The binder in this study, a nanobody, covered a mostly helical surface of the XRE family plasmid maintenance system antidote protein from Alphaproteobacteria. Hydrophobic and charged side chains lay close together there, with loop residues alongside.

Target sequence: MVAVHPGRILKRELEARAMSANRLAIALRLPSGRITDILNGKRGISPETALRLGRYFGNEPRFWMNLQSTYELAVAEREIGEKIIAEITPDAA

Starting nanobody: QVQLVESGGGLVQAGDSLRLSCAASGRRIIVDVMGWFRQAPGKERERVASINAFSDKTDYADSVKGRFTISRDNAKRTLYLQMNTLKPEDTAVYYCAAGELGSYSYWGQGTQVTVSS

Predicted starting complex, target first:
């Protein structure tokens, strides 16, 4: 499972549009530090941020939430996956 | 609203190469999947190639592996399909598609590719 932070995806899109983090923050009505932290992988995408991104870019907010949840599962698998395999026996059915 | 327009189709001989282009216009919508599909007369539409917009991981139908290459230029909003060593069975209308949440919601009108033996 590949752990791609949603901020990397957003960063690629901003680069393709020649758009700064500050310009996006203004458009989303969010603090620029929050946007910068997301782009640098220091902060996840919250439901509020997903709603604002969806409104701005025309995506369903679930698009952004799926990216975030996929990332969180990938990180969790890497960090505790072996422990879970050792502790939990799958249901036989 | 987003619009996809294919180009680069035509009539070629078996063994020839063609490069298809798909230009996106209108509202810039971020998608997670893009792909090329084809439909021959009397057959169902089939996936030819896909690319994940985030990981750039590609996938190909077995019938085109090693001959076709999907690629993209995000800055130009363009998706490409390089088709080498074309065969008569590659004859079809080729469609560009893209979407969100693993589904293809945006489709082009198609471009005809005809490969004569």
């Amino acid at each position: 499972m590949v752990a791609v932070h949603p901020g990397r995806i957003l960063k690629r899109e901003l680069e393709a549009r020649a758009m700064s983090a500050n310009r996006l923050a203004i458009a989303l009505r969010l603090p620029s530090g929050r946007i910068t932290d997301i782009l640098n992988g220091k902060r996840g995408i919250s439901p509020e941020t997903a709603l604002r991104l969806g409104r701005y870019f025309g995506n369903e907010p679930r698009f952004w939430m799926n990216l975030q949840s996929t990332y969180e599962l990938a990180v969790a698998e890497r960090e505790i996956g072996e422990k879970i395999i050792a502790e939990i026996t799958p249901d036989a059915a | 609203q987003v619009q996809l327009v294919e180009s680069g189709g035509g009539l070629v001989q078996a063994g020839d190469s063609l490069r298809l282009s798909c230009a996106a216009s209108g509202r810039r919508i971020i998608v997670d999947v893009m792909g090329w599909f084809r439909q021959a007369p009397g057959k169902e539409r089939e996936r030819v190639a896909s690319i994940n917009a985030f990981s750039d991981k590609t996938d190909y139908a077995d019938s085109v592996k090693g001959r076709f290459t999907i690629s993209r230029d995000n800055a130009k909003r363009t998706l490409y399909l390089q088709m080498n060593t074309l065969k008569p069975e590659d004859t079809a209308v080729y469609y560009c598609a893209a979407g969100e949440l693993g589904s293809y919601s945006y489709w082009g009108q198609g471009t005809q590719v005809t490969v004569s033996s």

The target's surface included hydrophobic V2, V4, I9, F57, F63, W64 and L67, basic R12, R17 and R62, acidic E13 and E60, and polar N59. Every structure and outcome here was computed, and no affinity was measured. Each variant was built on the best design so far, the incumbent, and compared with it. Replacements are always in the nanobody, numbered sequentially along its chain rather than by an antibody scheme. The starting design could not be placed on the target with confidence.

## Variant 1: R28Y

R28Y, in CDR1, ranked worse than the starting design. It exchanged a flexible cation for an aromatic ring, but neither design had a reliable pose, so contacts could not explain the result.

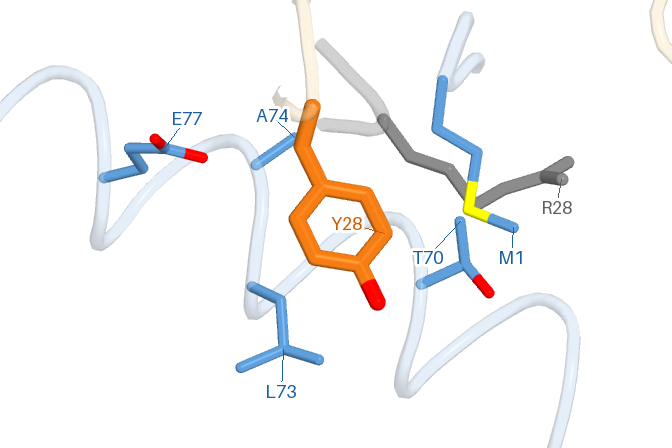
R28Y near target L73, A74 and E77, with the old binder laid onto the new pose, the old side chain gray, the new one orange and target residues blue. Dashes in these pictures mark polar contacts in a single prediction; the text goes by what most predictions agree on, which may be fewer bonds.

## Variant 2: D32L

D32L, also in CDR1, was predicted to strengthen binding and became the incumbent. The nanobody now took a credible pose, with L32 against the target's I9 and F63. Leucine is easier to bury than a charged aspartate, which plausibly helped this design settle on the hydrophobic patch.

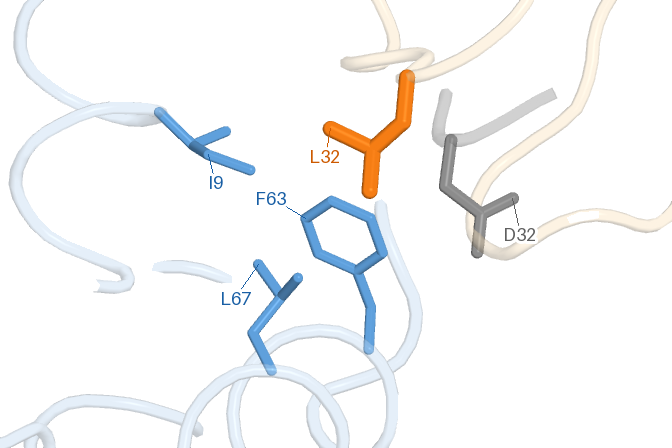
D32L with target I9, F63 and L67.

## Variant 3: V31L + F54I

The pair V31L + F54I ranked far worse. V31 in CDR1 had made no consistent target contact, while F54 in CDR2 had rested on the target's V4, R8, I9 and R12. The variant lost its dependable pose, and either the larger side chain at 31 or the smaller one at 54 could have contributed.

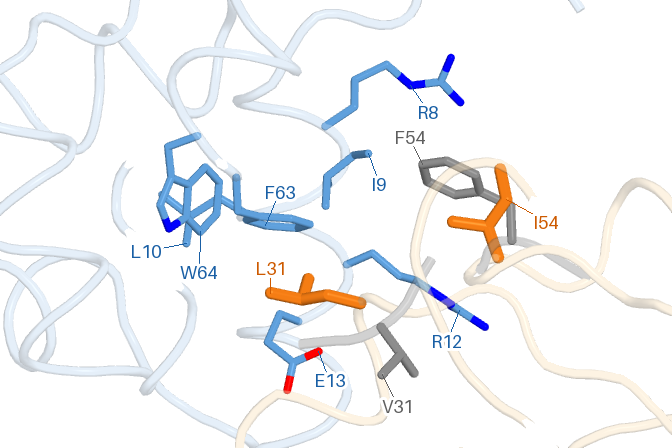
V31L + F54I laid onto the earlier pose, near target I9, R12, F63 and W64.

## Variant 4: I30T

With I30T, the nanobody was expected to be a much weaker binder. I30 in CDR1 had nestled against the target's E13, F57, F63 and W64, with a backbone hydrogen bond to N59, and no convincing pose remained without it. Threonine keeps the branched shape but is smaller and carries a hydroxyl, probably a poor fit for this aromatic cluster.

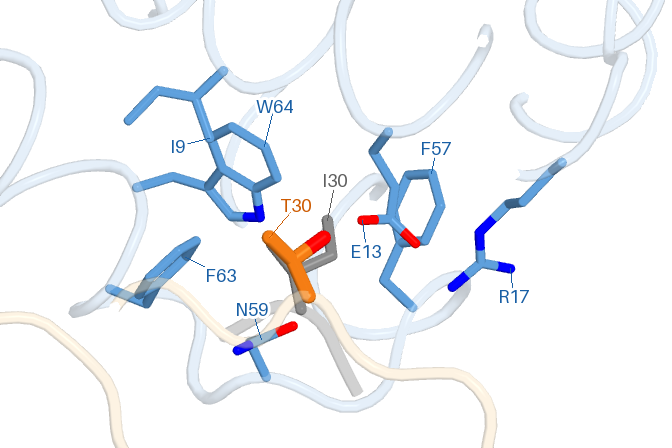
I30T laid onto the earlier pose, near target E13, F57, N59, F63 and W64.

## Variant 5: R28F + A53L

R28F + A53L ranked worse. R28 had lain against the target's R17 and shared a backbone hydrogen bond with it, despite their like charges. A53 in CDR2 had only grazed the target's R12. The variant's placement was uncertain, leaving the effect of each replacement unclear.

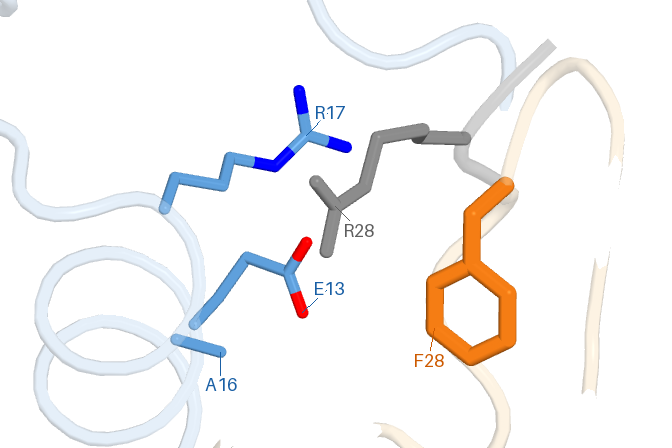
R28F with target E13, A16 and R17.

## Variant 6: R28F

On its own, R28F was predicted to weaken binding greatly, again without a trustworthy pose. Removing a positive charge beside the target's R17 might have seemed helpful, but arginine had also supplied packing there. In this incumbent, simply swapping it for a ring did not pay.

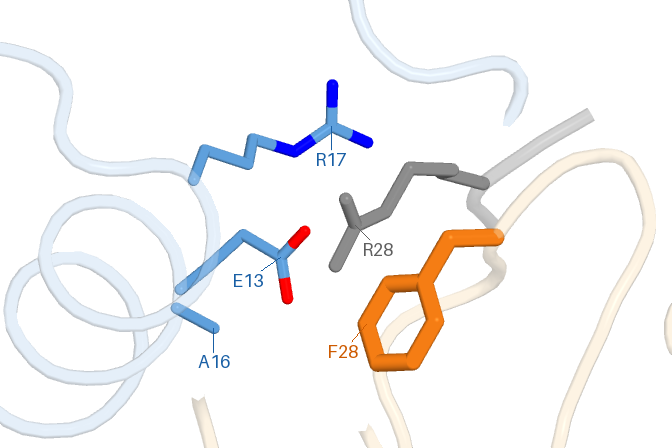
R28F with target E13, A16 and R17.

## Variant 7: V31L + F54I + S103R

The combination V31L + F54I + S103R ranked far below the incumbent and could not be placed reliably. S103 in CDR3, like V31, had lacked a lasting target contact. Adding arginine there did not rescue the pair from variant 3, which gave up the F54 ring lying across the target's V4, R8, I9 and R12.

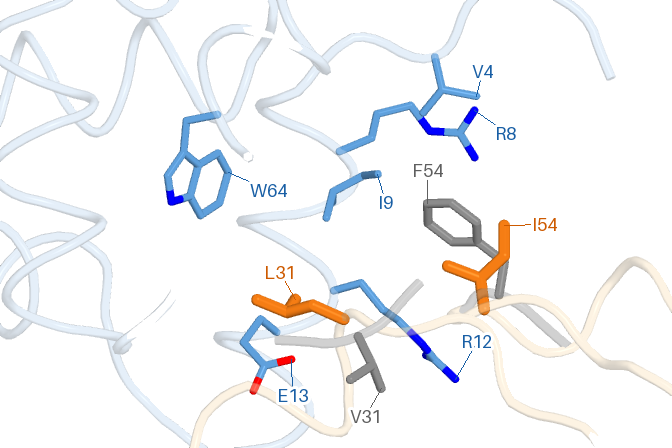
V31L + F54I laid onto the earlier pose, near target V4, R8, I9 and R12.

## Variant 8: A53H

A53H was expected to give a far weaker binder. Alanine had just brushed the target's R12, and with histidine the pose became uncertain. A lightly contacting residue does not always have space around it, and the imidazole ring may have crowded the target's helix.

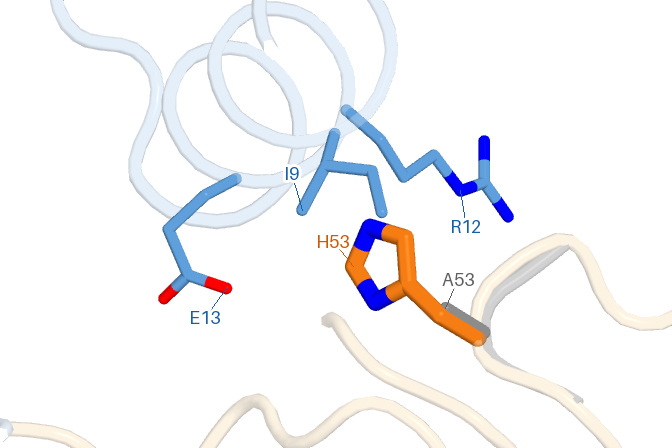
A53H laid onto the earlier pose, near target I9, R12 and E13.

## Variant 9: R28F + F54I + S55N

R28F + F54I + S55N ranked worse, although it kept a credible pose. F28 leaned on the target's E13, where R28 had engaged R17. I54 retained packing with V4, R8 and I9 and shared a backbone hydrogen bond with R12. N55 in CDR2 skimmed R8, whereas serine had made no steady contact.

Elsewhere, the nanobody's L32 reached target L67, and its framework R77 formed a salt bridge with E13 while approaching the like-charged R17. These additions did not add up to a better design, and the contacts did not single out a cause.

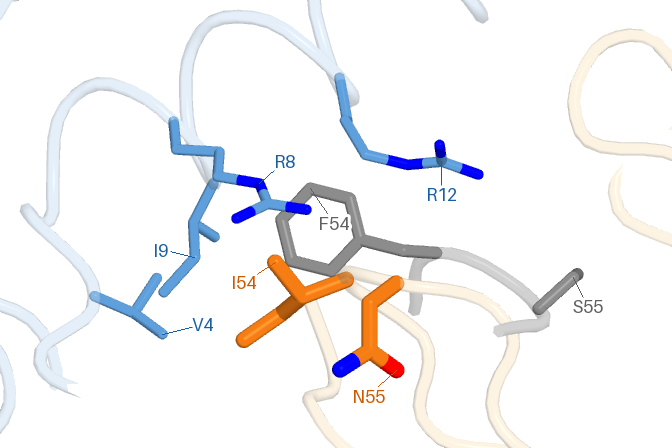
F54I + S55N with target V4, R8, I9 and R12.

## Variant 10: L32D + E100Q

L32D + E100Q was predicted to weaken binding. The restored aspartate still touched the target's F63 but lost leucine's contact with I9. In CDR3, Q100 preserved glutamate's hydrogen bond to N59 and its packing with F63. The nanobody's F54 left V4 and met F63 and L67, while its L101 also met F63. Reduced hydrophobic contact at 32 or the lost charge at 100 could have mattered, but the two were not separated.

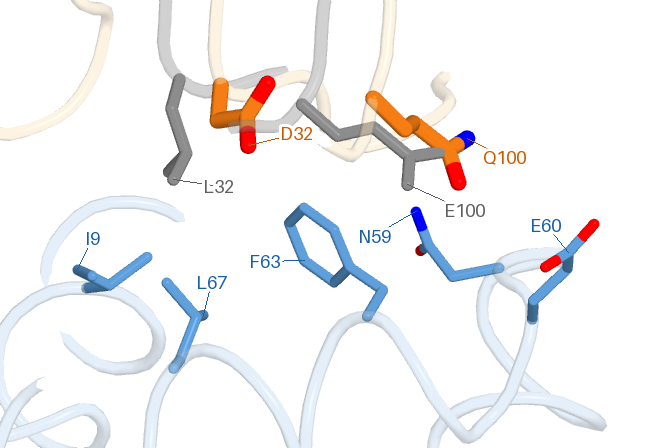
L32D + E100Q with target I9, N59, E60, F63 and L67.

## Variant 11: R28F + L32D + F54I

R28F + L32D + F54I ranked better and became the incumbent. F28 rested on the target's E13 in place of arginine's contacts with R17, and D32 kept F63 while giving up I9. I54 no longer lay against R8 and R12 as phenylalanine had, instead fitting among V4, I9 and L67, an aliphatic patch well suited to it.

The nanobody's R77 gained a salt bridge to target E13, though close to R17, and its E100 gained a hydrogen bond to the E60 backbone. Each of these replacements had appeared in a losing variant, so their value seemed to depend on their neighbors. Perhaps I54 covering I9 and L67 made leucine at 32 dispensable, but the credit belonged to the combination.

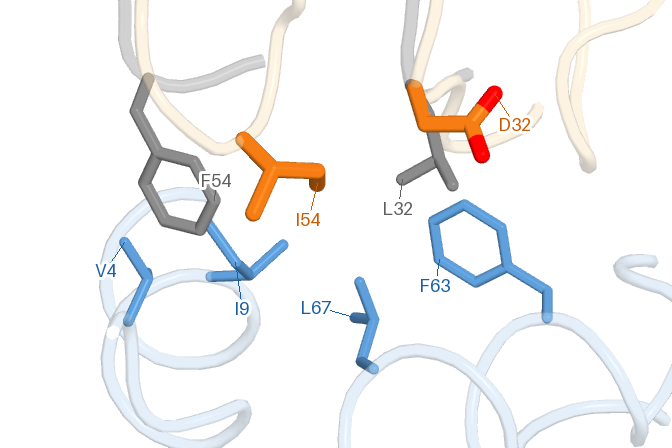
L32D + F54I with target V4, I9, F63 and L67, the old binder laid onto the new pose.

## Variant 12: R27I + E100K

R27I + E100K was expected to be a much weaker binder and had no dependable pose. R27 in CDR1 had only skirted the target's R55, Y56, F57 and G58. E100 had done more, hydrogen bonding to N59 and the E60 backbone and lying against E60 and F63. Lysine reverses the charge and cannot accept hydrogen bonds through its side chain, making it the likelier cause, though it was not tested alone.

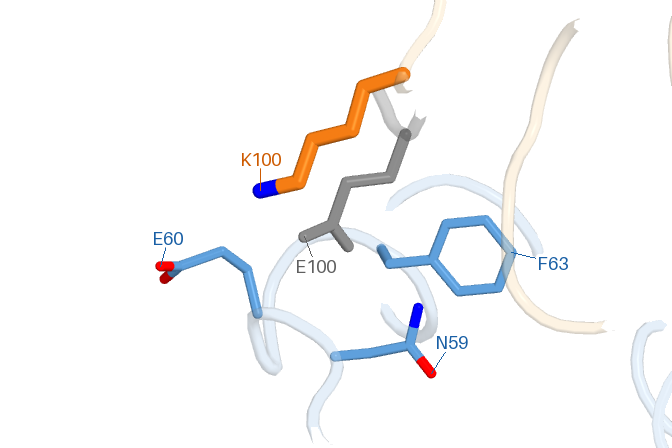
E100K laid onto the earlier pose, near target N59, E60 and F63.

## Variant 13: S55V + S103R

S55V + S103R was predicted to strengthen binding, and both replacements were carried forward. Serine at 55 had barely reached the target's V4, whereas valine settled against V2, extending the hydrophobic contact beside the nanobody's I54. E100 also gained packing with target N59. R103, like the serine before it, had no persistent target contact, so V55 offered the more visible explanation without being isolated.

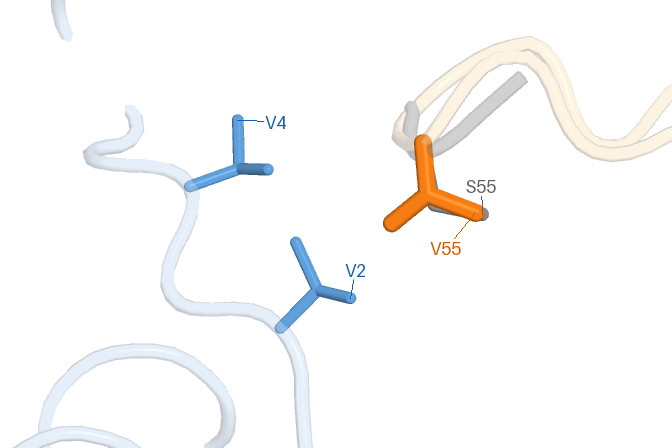
S55V with target V2 and V4.

## Variant 14: I30L

The conservative replacement I30L ranked worse. Leucine kept the same target partners, E13, F57, F63 and W64, along with the backbone hydrogen bond to N59, and the nanobody's F28 picked up contact with E13. Nothing in these contacts explained the decline, although isoleucine's branching may have fitted the cluster more closely.

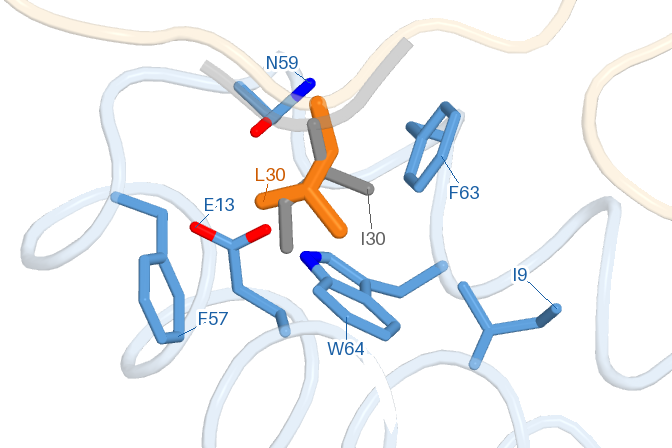
I30L with target E13, F57, N59, F63 and W64.

## Variant 15: L101R

L101R, in CDR3, was predicted to weaken binding sharply. Leucine had lain across the target's E60, R62 and F63. Arginine formed a salt bridge with E60 and still touched R62, but it brought like charges together and lost F63. The neighboring E100 also lost its packing with N59 and E60 and its hydrogen bond to the E60 backbone. The salt bridge apparently could not repay those losses.

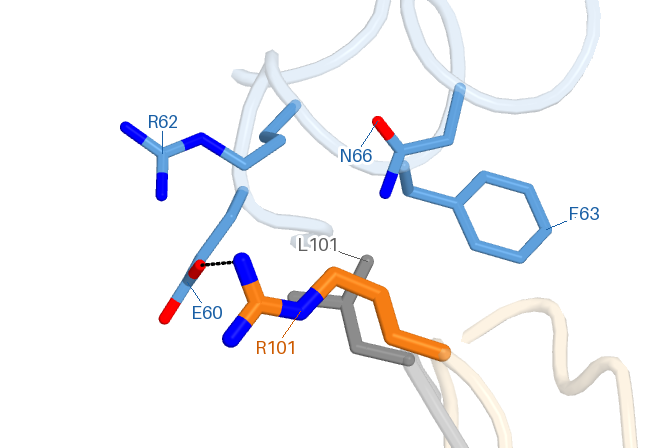
L101R with target E60, R62, F63 and N66.

## Variant 16: A53V + V55L + L101P

A53V + V55L + L101P ranked far worse, with no credible pose. A53 had shared a backbone hydrogen bond with the target's R12, V55 had touched V2, and L101 had covered E60, R62 and F63. Added bulk in CDR2 or a proline constraining CDR3 could each have disturbed the fit.

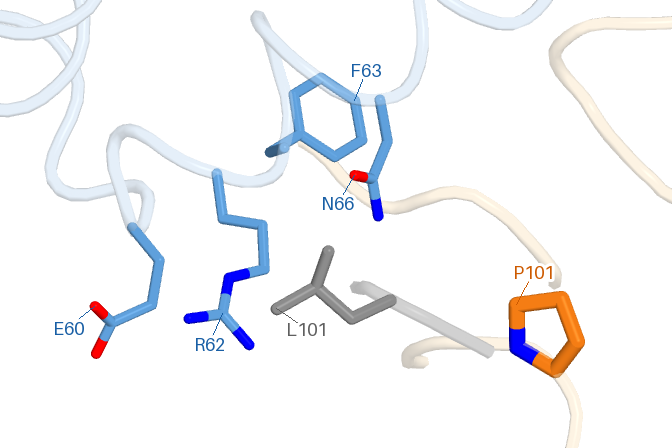
L101P laid onto the earlier pose, near target E60, R62, F63 and N66.

## What the predictions favored

Variant 13 was the best design overall, differing from the start by R28F + F54I + S55V + S103R. It ranked far better than the start, and its predicted interface was moderately confident.

Final nanobody: QVQLVESGGGLVQAGDSLRLSCAASGRFIIVDVMGWFRQAPGKERERVASINAIVDKTDYADSVKGRFTISRDNAKRTLYLQMNTLKPEDTAVYYCAAGELGRYSYWGQGTQVTVSS

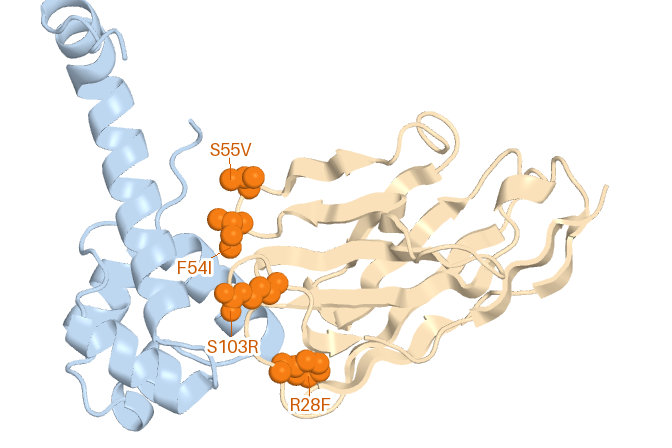
The final complex, with the target pale blue, the binder pale orange and side chains that differ from the start as orange spheres.

The predictions favored aliphatic side chains on the target's hydrophobic patches. The nanobody's I30 sat against F57, F63 and W64, and isoleucine there outranked both threonine and leucine. I54 covered V4, I9 and L67, V55 reached V2, and L101 lay on F63 and its neighbors. Polar contacts surrounded these: the nanobody's E100 hydrogen bonded to target N59 and the E60 backbone, while its D56 and R77 formed salt bridges with R12 and E13.

The predictions also favored keeping position 53 small, since every variant that enlarged it ranked worse. They argued against positive charge at 101, near the target's R62, and less certainly at 100. F28, D32 and I54 were favored as a set, so none should be assumed to help without the others.